Scientist: How does a nanobody grip a largely helical surface where greasy side chains sit among charged ones? The target is a DUF2960 family protein from Gammaproteobacteria.

Target sequence: MARIVRYTYKSETKEIPFSFREFHGPFEAAAAAEGIDISDFDTMLKQVEMASNNPGAVKDFRHSYFTKLGFSKVRFVKED

Starting nanobody: EVQLLESGGGEVQPGGSLRLSCAASGFTSDNYIDSWYRQAPGKQREWVSVIFDESSKFYAESVKGRFTISRDNAKNTLYLQMSSLRAEDTAVYYCARFDIRGGRVILQSWGQGTLVTVKP

A model of the two together, with the target as the first chain:
Amino acid sequence: MARIVRYTYKSETKEIPFSFREFHGPFEAAAAAEGIDISDFDTMLKQVEMASNNPGAVKDFRHSYFTKLGFSKVRFVKED
Amino acid sequence: EVQLLESGGGEVQPGGSLRLSCAASGFTSDNYIDSWYRQAPGKQREWVSVIFDESSKFYAESVKGRFTISRDNAKNTLYLQMSSLRAEDTAVYYCARFDIRGGRVILQSWGQGTLVTVKP
């Protein structure tokens, strides 16, 4: 299934094709498109997941991390 | 040179309170992600809390509602306010600071640790 991710990074908005075969979600795909190494994020996320029983907290953590990297408005959009 | 120094540890009775401090020096960026970890004897280091900013704080379930992370940017100091302490909170507590550099999040340093002992 083809999907499009739209994101803003450092004031520049882009759209990229997306596949769940390659990425967990739109944030990870956006980071890869910008060539950003998220190895430390993956390590930290695993620790948070182990210590938390709340999927909403994990989602909010992911959002806060990528916002700190300079991403905003990261979402799936309808392909025209 | 980047240095983190934890302080404020000690012995406390169950139900007691402590405030840990993590003083940072040698850092030149103010775009940080700061966290607390702890390690009990014979166990792996575990994550306790992280702060992105005053509206973005996260806690391990085992400490939620009892511990509060905060940061004083003017003093370049990270805090962990611990209350309702339990025996299972006994551990060496470490701070860690992550910085964004060239579009990457990089671990700057681990602190030396401060021991918290909650008496049985």

Colleague: It has to cover the hydrophobic groups while leaving the charges water or a partner. Initially, binder Phe52 and Phe58 in CDR2 lie against target Phe61, framework Trp47 meets target Val48, and CDR1 touches target Lys68. Numbering is sequential along each chain, not by an antibody scheme. Every structure and binding outcome here is computed rather than measured.

Scientist: Take each trial against the incumbent, the best design so far. What does lysine in place of Leu107, in the binder's CDR3, do?

Colleague: Predicted affinity is about the same, so leucine stays. It only grazes target Asp40, and lysine finds no lasting partner. Binder Asn31 gains a hydrogen bond to the backbone of target Lys68, without evident benefit.

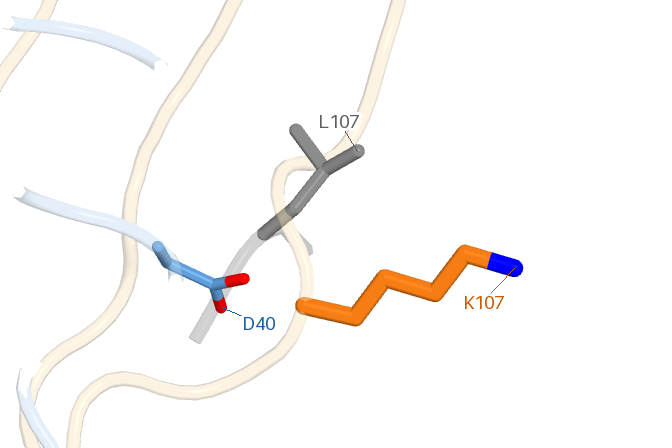
Lysine in place of Leu107 near target Asp40, with the old side chain gray, the new one orange and target residues blue. The close-ups each come from a single predicted structure, whose polar contacts are dashed; a bond that most other predictions lack is treated as absent in the text.

Scientist: What about asparagine in place of Phe58, together with phenylalanine in place of Val105 in CDR3?

Colleague: Computed binding goes down sharply. Phe58 had rested against target Asp60, Phe61 and Ser64, and Val105 against target Tyr65 and Leu69. The variant cannot be placed reliably, and this trial cannot divide the blame.

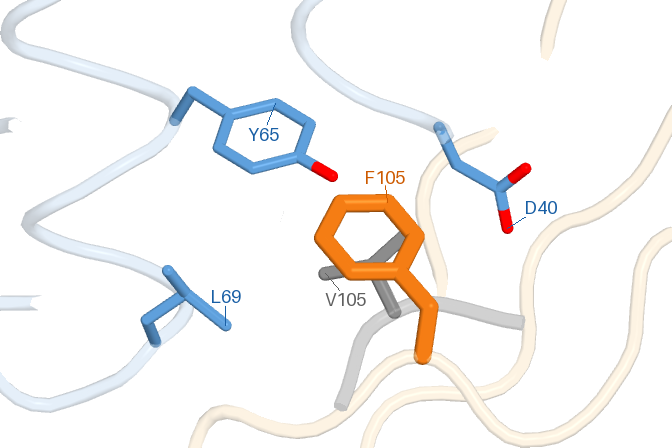
Overlay for phenylalanine in place of Val105, with target Asp40, Tyr65 and Leu69.

Scientist: And arginine in place of Phe98, in CDR3?

Colleague: That is predicted to bind more tightly and becomes the incumbent. Phenylalanine touched target Met44. Arginine forms a salt bridge with target Asp40 and hydrogen bonds to target Tyr65 and the Asp37 backbone. Satisfying these polar groups probably outweighs the contact that binder Val105 loses with Tyr65.

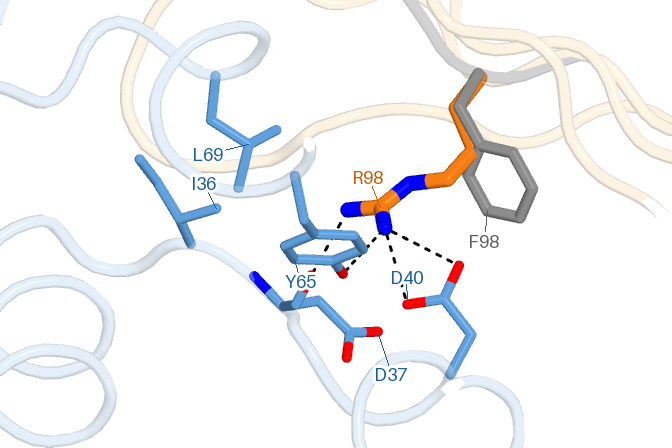
Overlay for arginine in place of Phe98, with target Asp37, Asp40 and Tyr65.

Scientist: How does arginine in place of Phe58 fare?

Colleague: It underperforms badly in silico, with no dependable binding arrangement. Although target Asp60 offers an opposite charge, arginine may be a poor replacement for a hydrophobic ring against target Phe61.

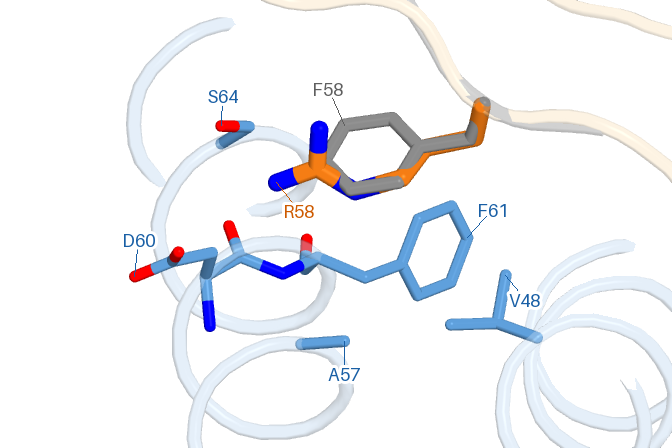
Overlay for arginine in place of Phe58, with target Asp60, Phe61 and Ser64.

Scientist: What of lysine in place of Val50, in CDR2?

Colleague: Predicted affinity decreases. The incumbent's valine sits against target Met44, whereas lysine meets target Phe20 with the nanobody docked differently. The original hydrophobic setting probably accommodates a charge poorly.

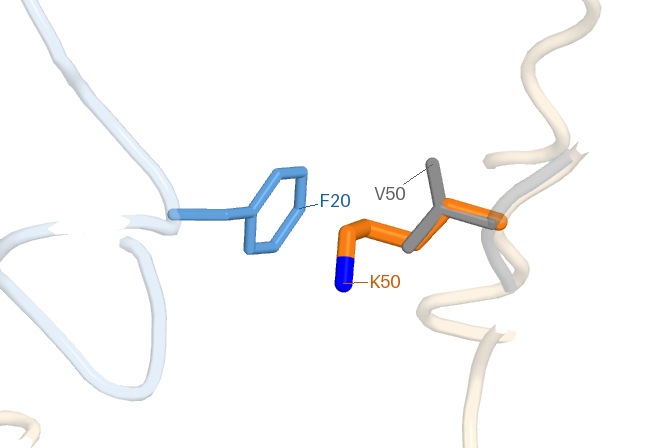
Overlay for lysine in place of Val50, with target Phe20.

Scientist: And proline in place of Arg98?

Colleague: Computed binding goes down steeply. The salt bridge and both hydrogen bonds vanish, leaving a faint touch on target Met44. Proline lacks arginine's reach and may also distort the base of CDR3.

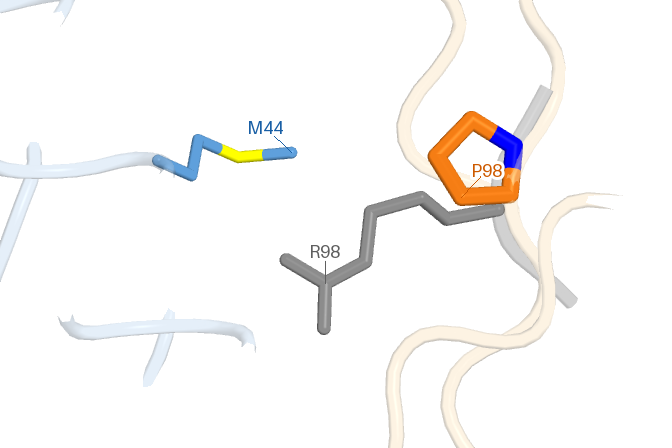
Overlay for proline in place of Arg98, with target Met44.

Scientist: What happens with tyrosine in place of Phe52?

Colleague: It is predicted to bind far more weakly. Phenylalanine nestles among target Phe61, Ser64, Tyr65 and Lys68, and its backbone hydrogen-bonds to that lysine. An added hydroxyl may lack room or a partner there, though the variant yields no trustworthy structure to confirm this.

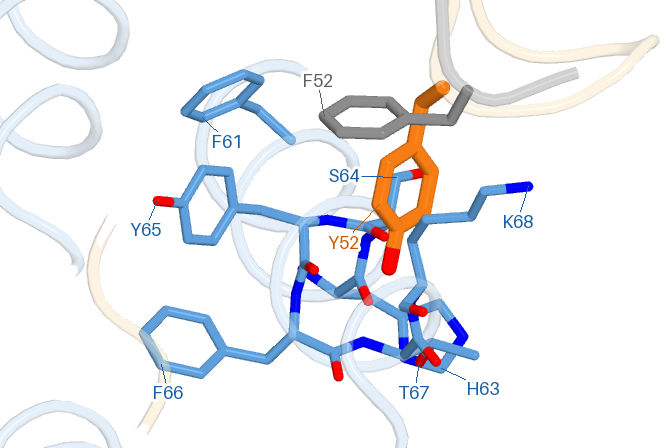
Overlay for tyrosine in place of Phe52, with target Phe61, Ser64, Tyr65 and Lys68.

Scientist: And tyrosine in place of Ser56, also in CDR2?

Colleague: Predicted affinity decreases greatly. Serine hydrogen-bonds to target Ser64, and a bulky ring probably cannot reproduce that short link. Where this variant would dock is uncertain.

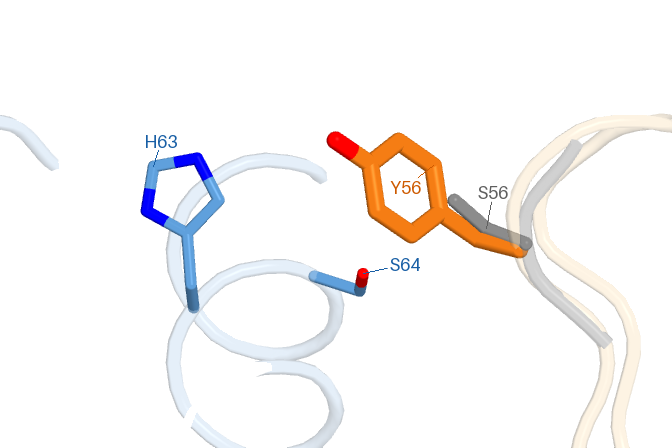
Overlay for tyrosine in place of Ser56, with target His63 and Ser64.

Scientist: Further along CDR2, what does proline in place of Tyr59 do?

Colleague: It underperforms in silico. Neither residue keeps a contact with the target, so contacts don't explain it. Proline might disturb the backbone supporting neighbouring Phe58.

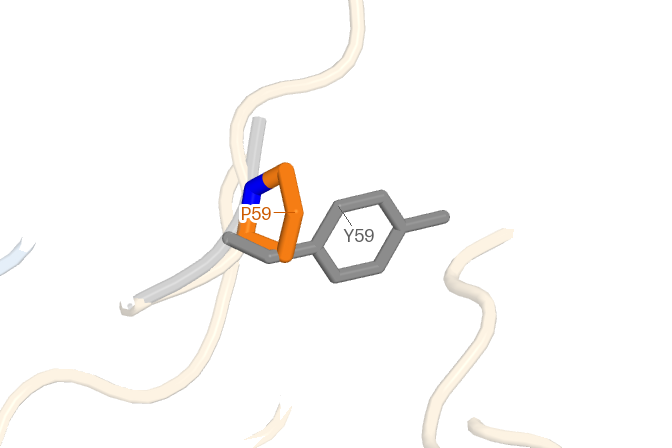
Overlay for proline in place of Tyr59, with no target residue close enough to draw.

Scientist: Suppose the binder has methionine in place of Val50 and asparagine in place of Arg98?

Colleague: Computed binding goes down. The nanobody shifts, with Met50 on target Phe61 and Asn98 on target Met44. The salt bridge disappears, and target Lys68 loses its hydrogen bond with binder Phe52 and its contact with binder Ile100. New contacts from binder Gly103, Arg104 and Val105 apparently fail to compensate. Neither substitution is isolated here.

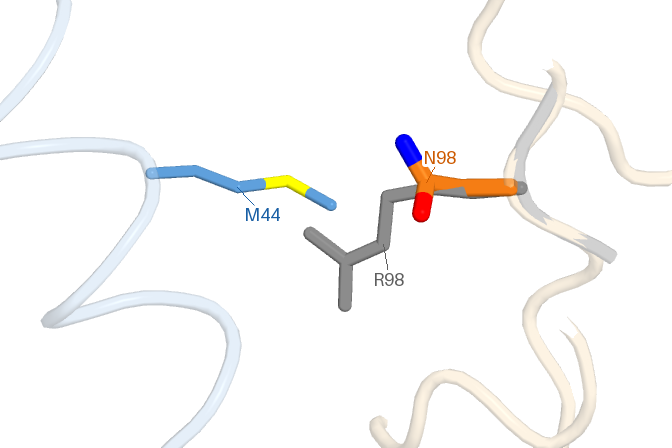
Overlay for asparagine in place of Arg98, with target Met44.

Scientist: How about leucine in place of Phe58 with tyrosine in place of Arg98?

Colleague: Predicted affinity is essentially unchanged, and the incumbent stays. Leucine keeps target Asp60 and Phe61 but loses Ser64. Tyrosine lies against target Asp40, Met44 and Tyr65 and hydrogen-bonds to the last, perhaps making up for the salt bridge. The nanobody also shifts, losing some packing on target Lys68, so gains and losses may cancel.

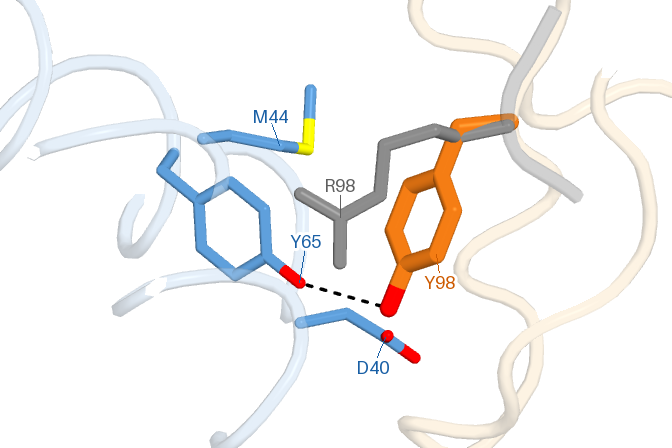
Overlay for tyrosine in place of Arg98, with target Asp40, Met44 and Tyr65.

Scientist: And threonine in place of Ile106, in CDR3?

Colleague: It outperforms the incumbent in silico and is carried forward. Neither side chain steadily touches the target, so the contacts offer no reason. An indirect effect on the loop's shape is possible.

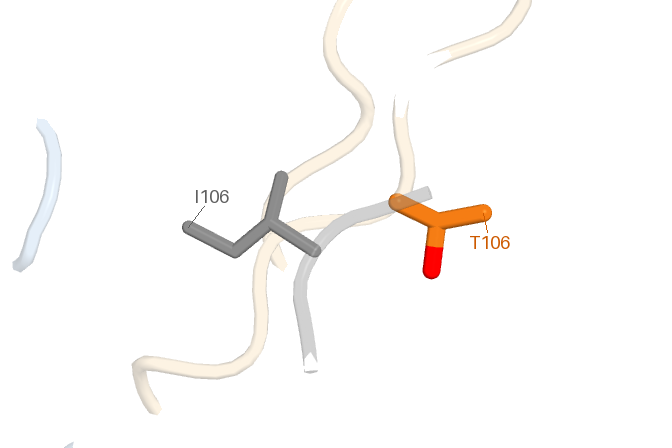
Overlay for threonine in place of Ile106, with no target residue close enough to draw.

Scientist: What does asparagine in place of Phe58 do by itself?

Colleague: The design is predicted to bind much more weakly. Packing against target Asp60, Phe61 and Ser64 is lost, and in the shifted complex asparagine merely brushes target His24. As with arginine, a polar side chain seems unsuited to this patch.

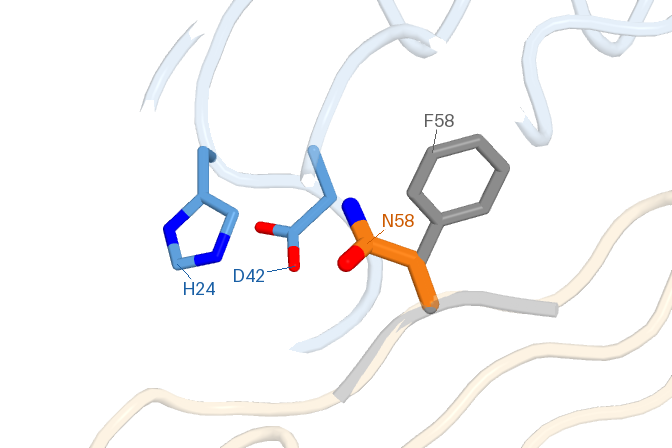
Overlay for asparagine in place of Phe58, with target His24 and Asp42.

Scientist: And serine in place of Val105?

Colleague: Computed binding goes down a long way. In the incumbent, valine presses against target Asp40, which serine scarcely reaches. Its branched bulk may matter more than a possible hydrogen bond, even beside an acid.

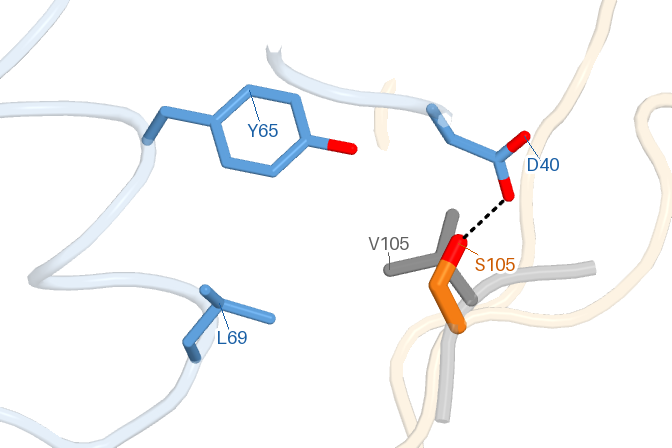
Serine in place of Val105, with target Asp40, Tyr65 and Leu69.

Scientist: What about leucine in place of Phe58, with aspartate in place of Gly102 in CDR3?

Colleague: Predicted affinity increases, and both join the incumbent. Leucine covers target Ala57, Asp60 and Phe61, giving up Ser64. Glycine only skimmed target Tyr9 and Lys10, whereas aspartate forms a salt bridge with that lysine. The charge pair is a plausible contributor, but neither substitution is tested alone.

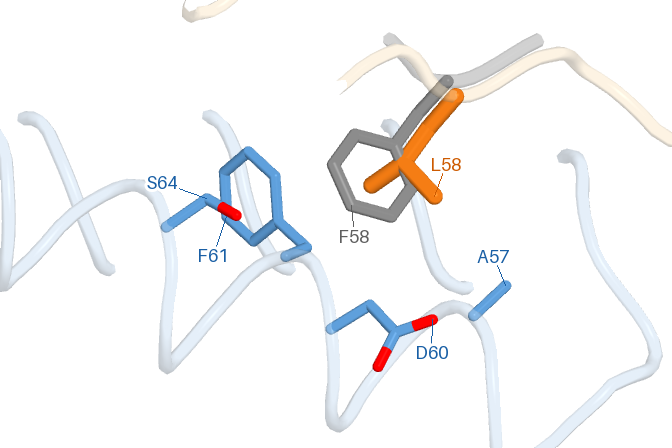
Leucine in place of Phe58, with target Ala57, Asp60, Phe61 and Ser64.

Scientist: And asparagine in place of Arg98, on its own?

Colleague: It underperforms heavily in silico. Arginine here lies along target Asp40 and Met44 and pairs with the acid, while the shorter, neutral asparagine hardly reaches either. Binder Asp102 also loses its salt bridge, Val105 leaves target Asp40, and Val50 moves from target Met44 to Phe61. That suggests arginine helps hold the surrounding interface together.

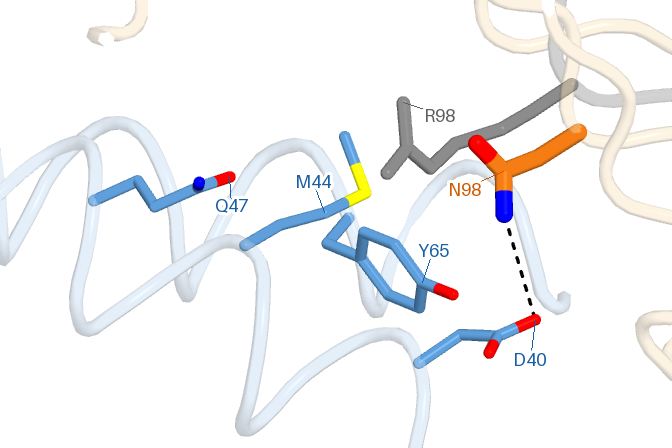
Asparagine in place of Arg98, with target Asp40, Met44, Gln47 and Tyr65.

Scientist: Which design comes out best overall?

Colleague: The one carrying Leu58, Arg98, Asp102 and Thr106. It is predicted to bind far more tightly than the start, with a confidently modelled interface.

Final nanobody: EVQLLESGGGEVQPGGSLRLSCAASGFTSDNYIDSWYRQAPGKQREWVSVIFDESSKLYAESVKGRFTISRDNAKNTLYLQMSSLRAEDTAVYYCARRDIRDGRVTLQSWGQGTLVTVKP

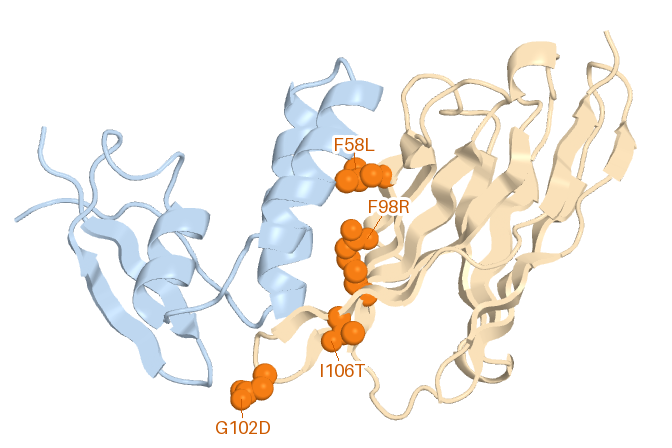
The whole final complex, target pale blue and binder pale orange, with side chains that differ from the start as orange spheres.

Scientist: So what does this target want from a binder?

Colleague: The predictions favor hydrophobic CDR2 side chains over target Met44, Phe61 and Tyr65: valine at binder position 50, phenylalanine at 52, and leucine or phenylalanine at 58, with small Ser56 bonding to target Ser64. In CDR3 they favor a long, hydrogen-bonding side chain at 98 that reaches target Asp40, with arginine best supported and Val105 alongside. Thr106 is favored for unclear reasons, and Asp102 facing target Lys10 is favored in company with Leu58. Framework Tyr37 and Trp47 near target Gln47, and CDR1 against target Lys68, persist but go untested.

The predictions argue against arginine or asparagine at binder position 58, lysine at 50, tyrosine at 52 or 56, proline at 59 or 98, and small polar replacements at 98 or 105.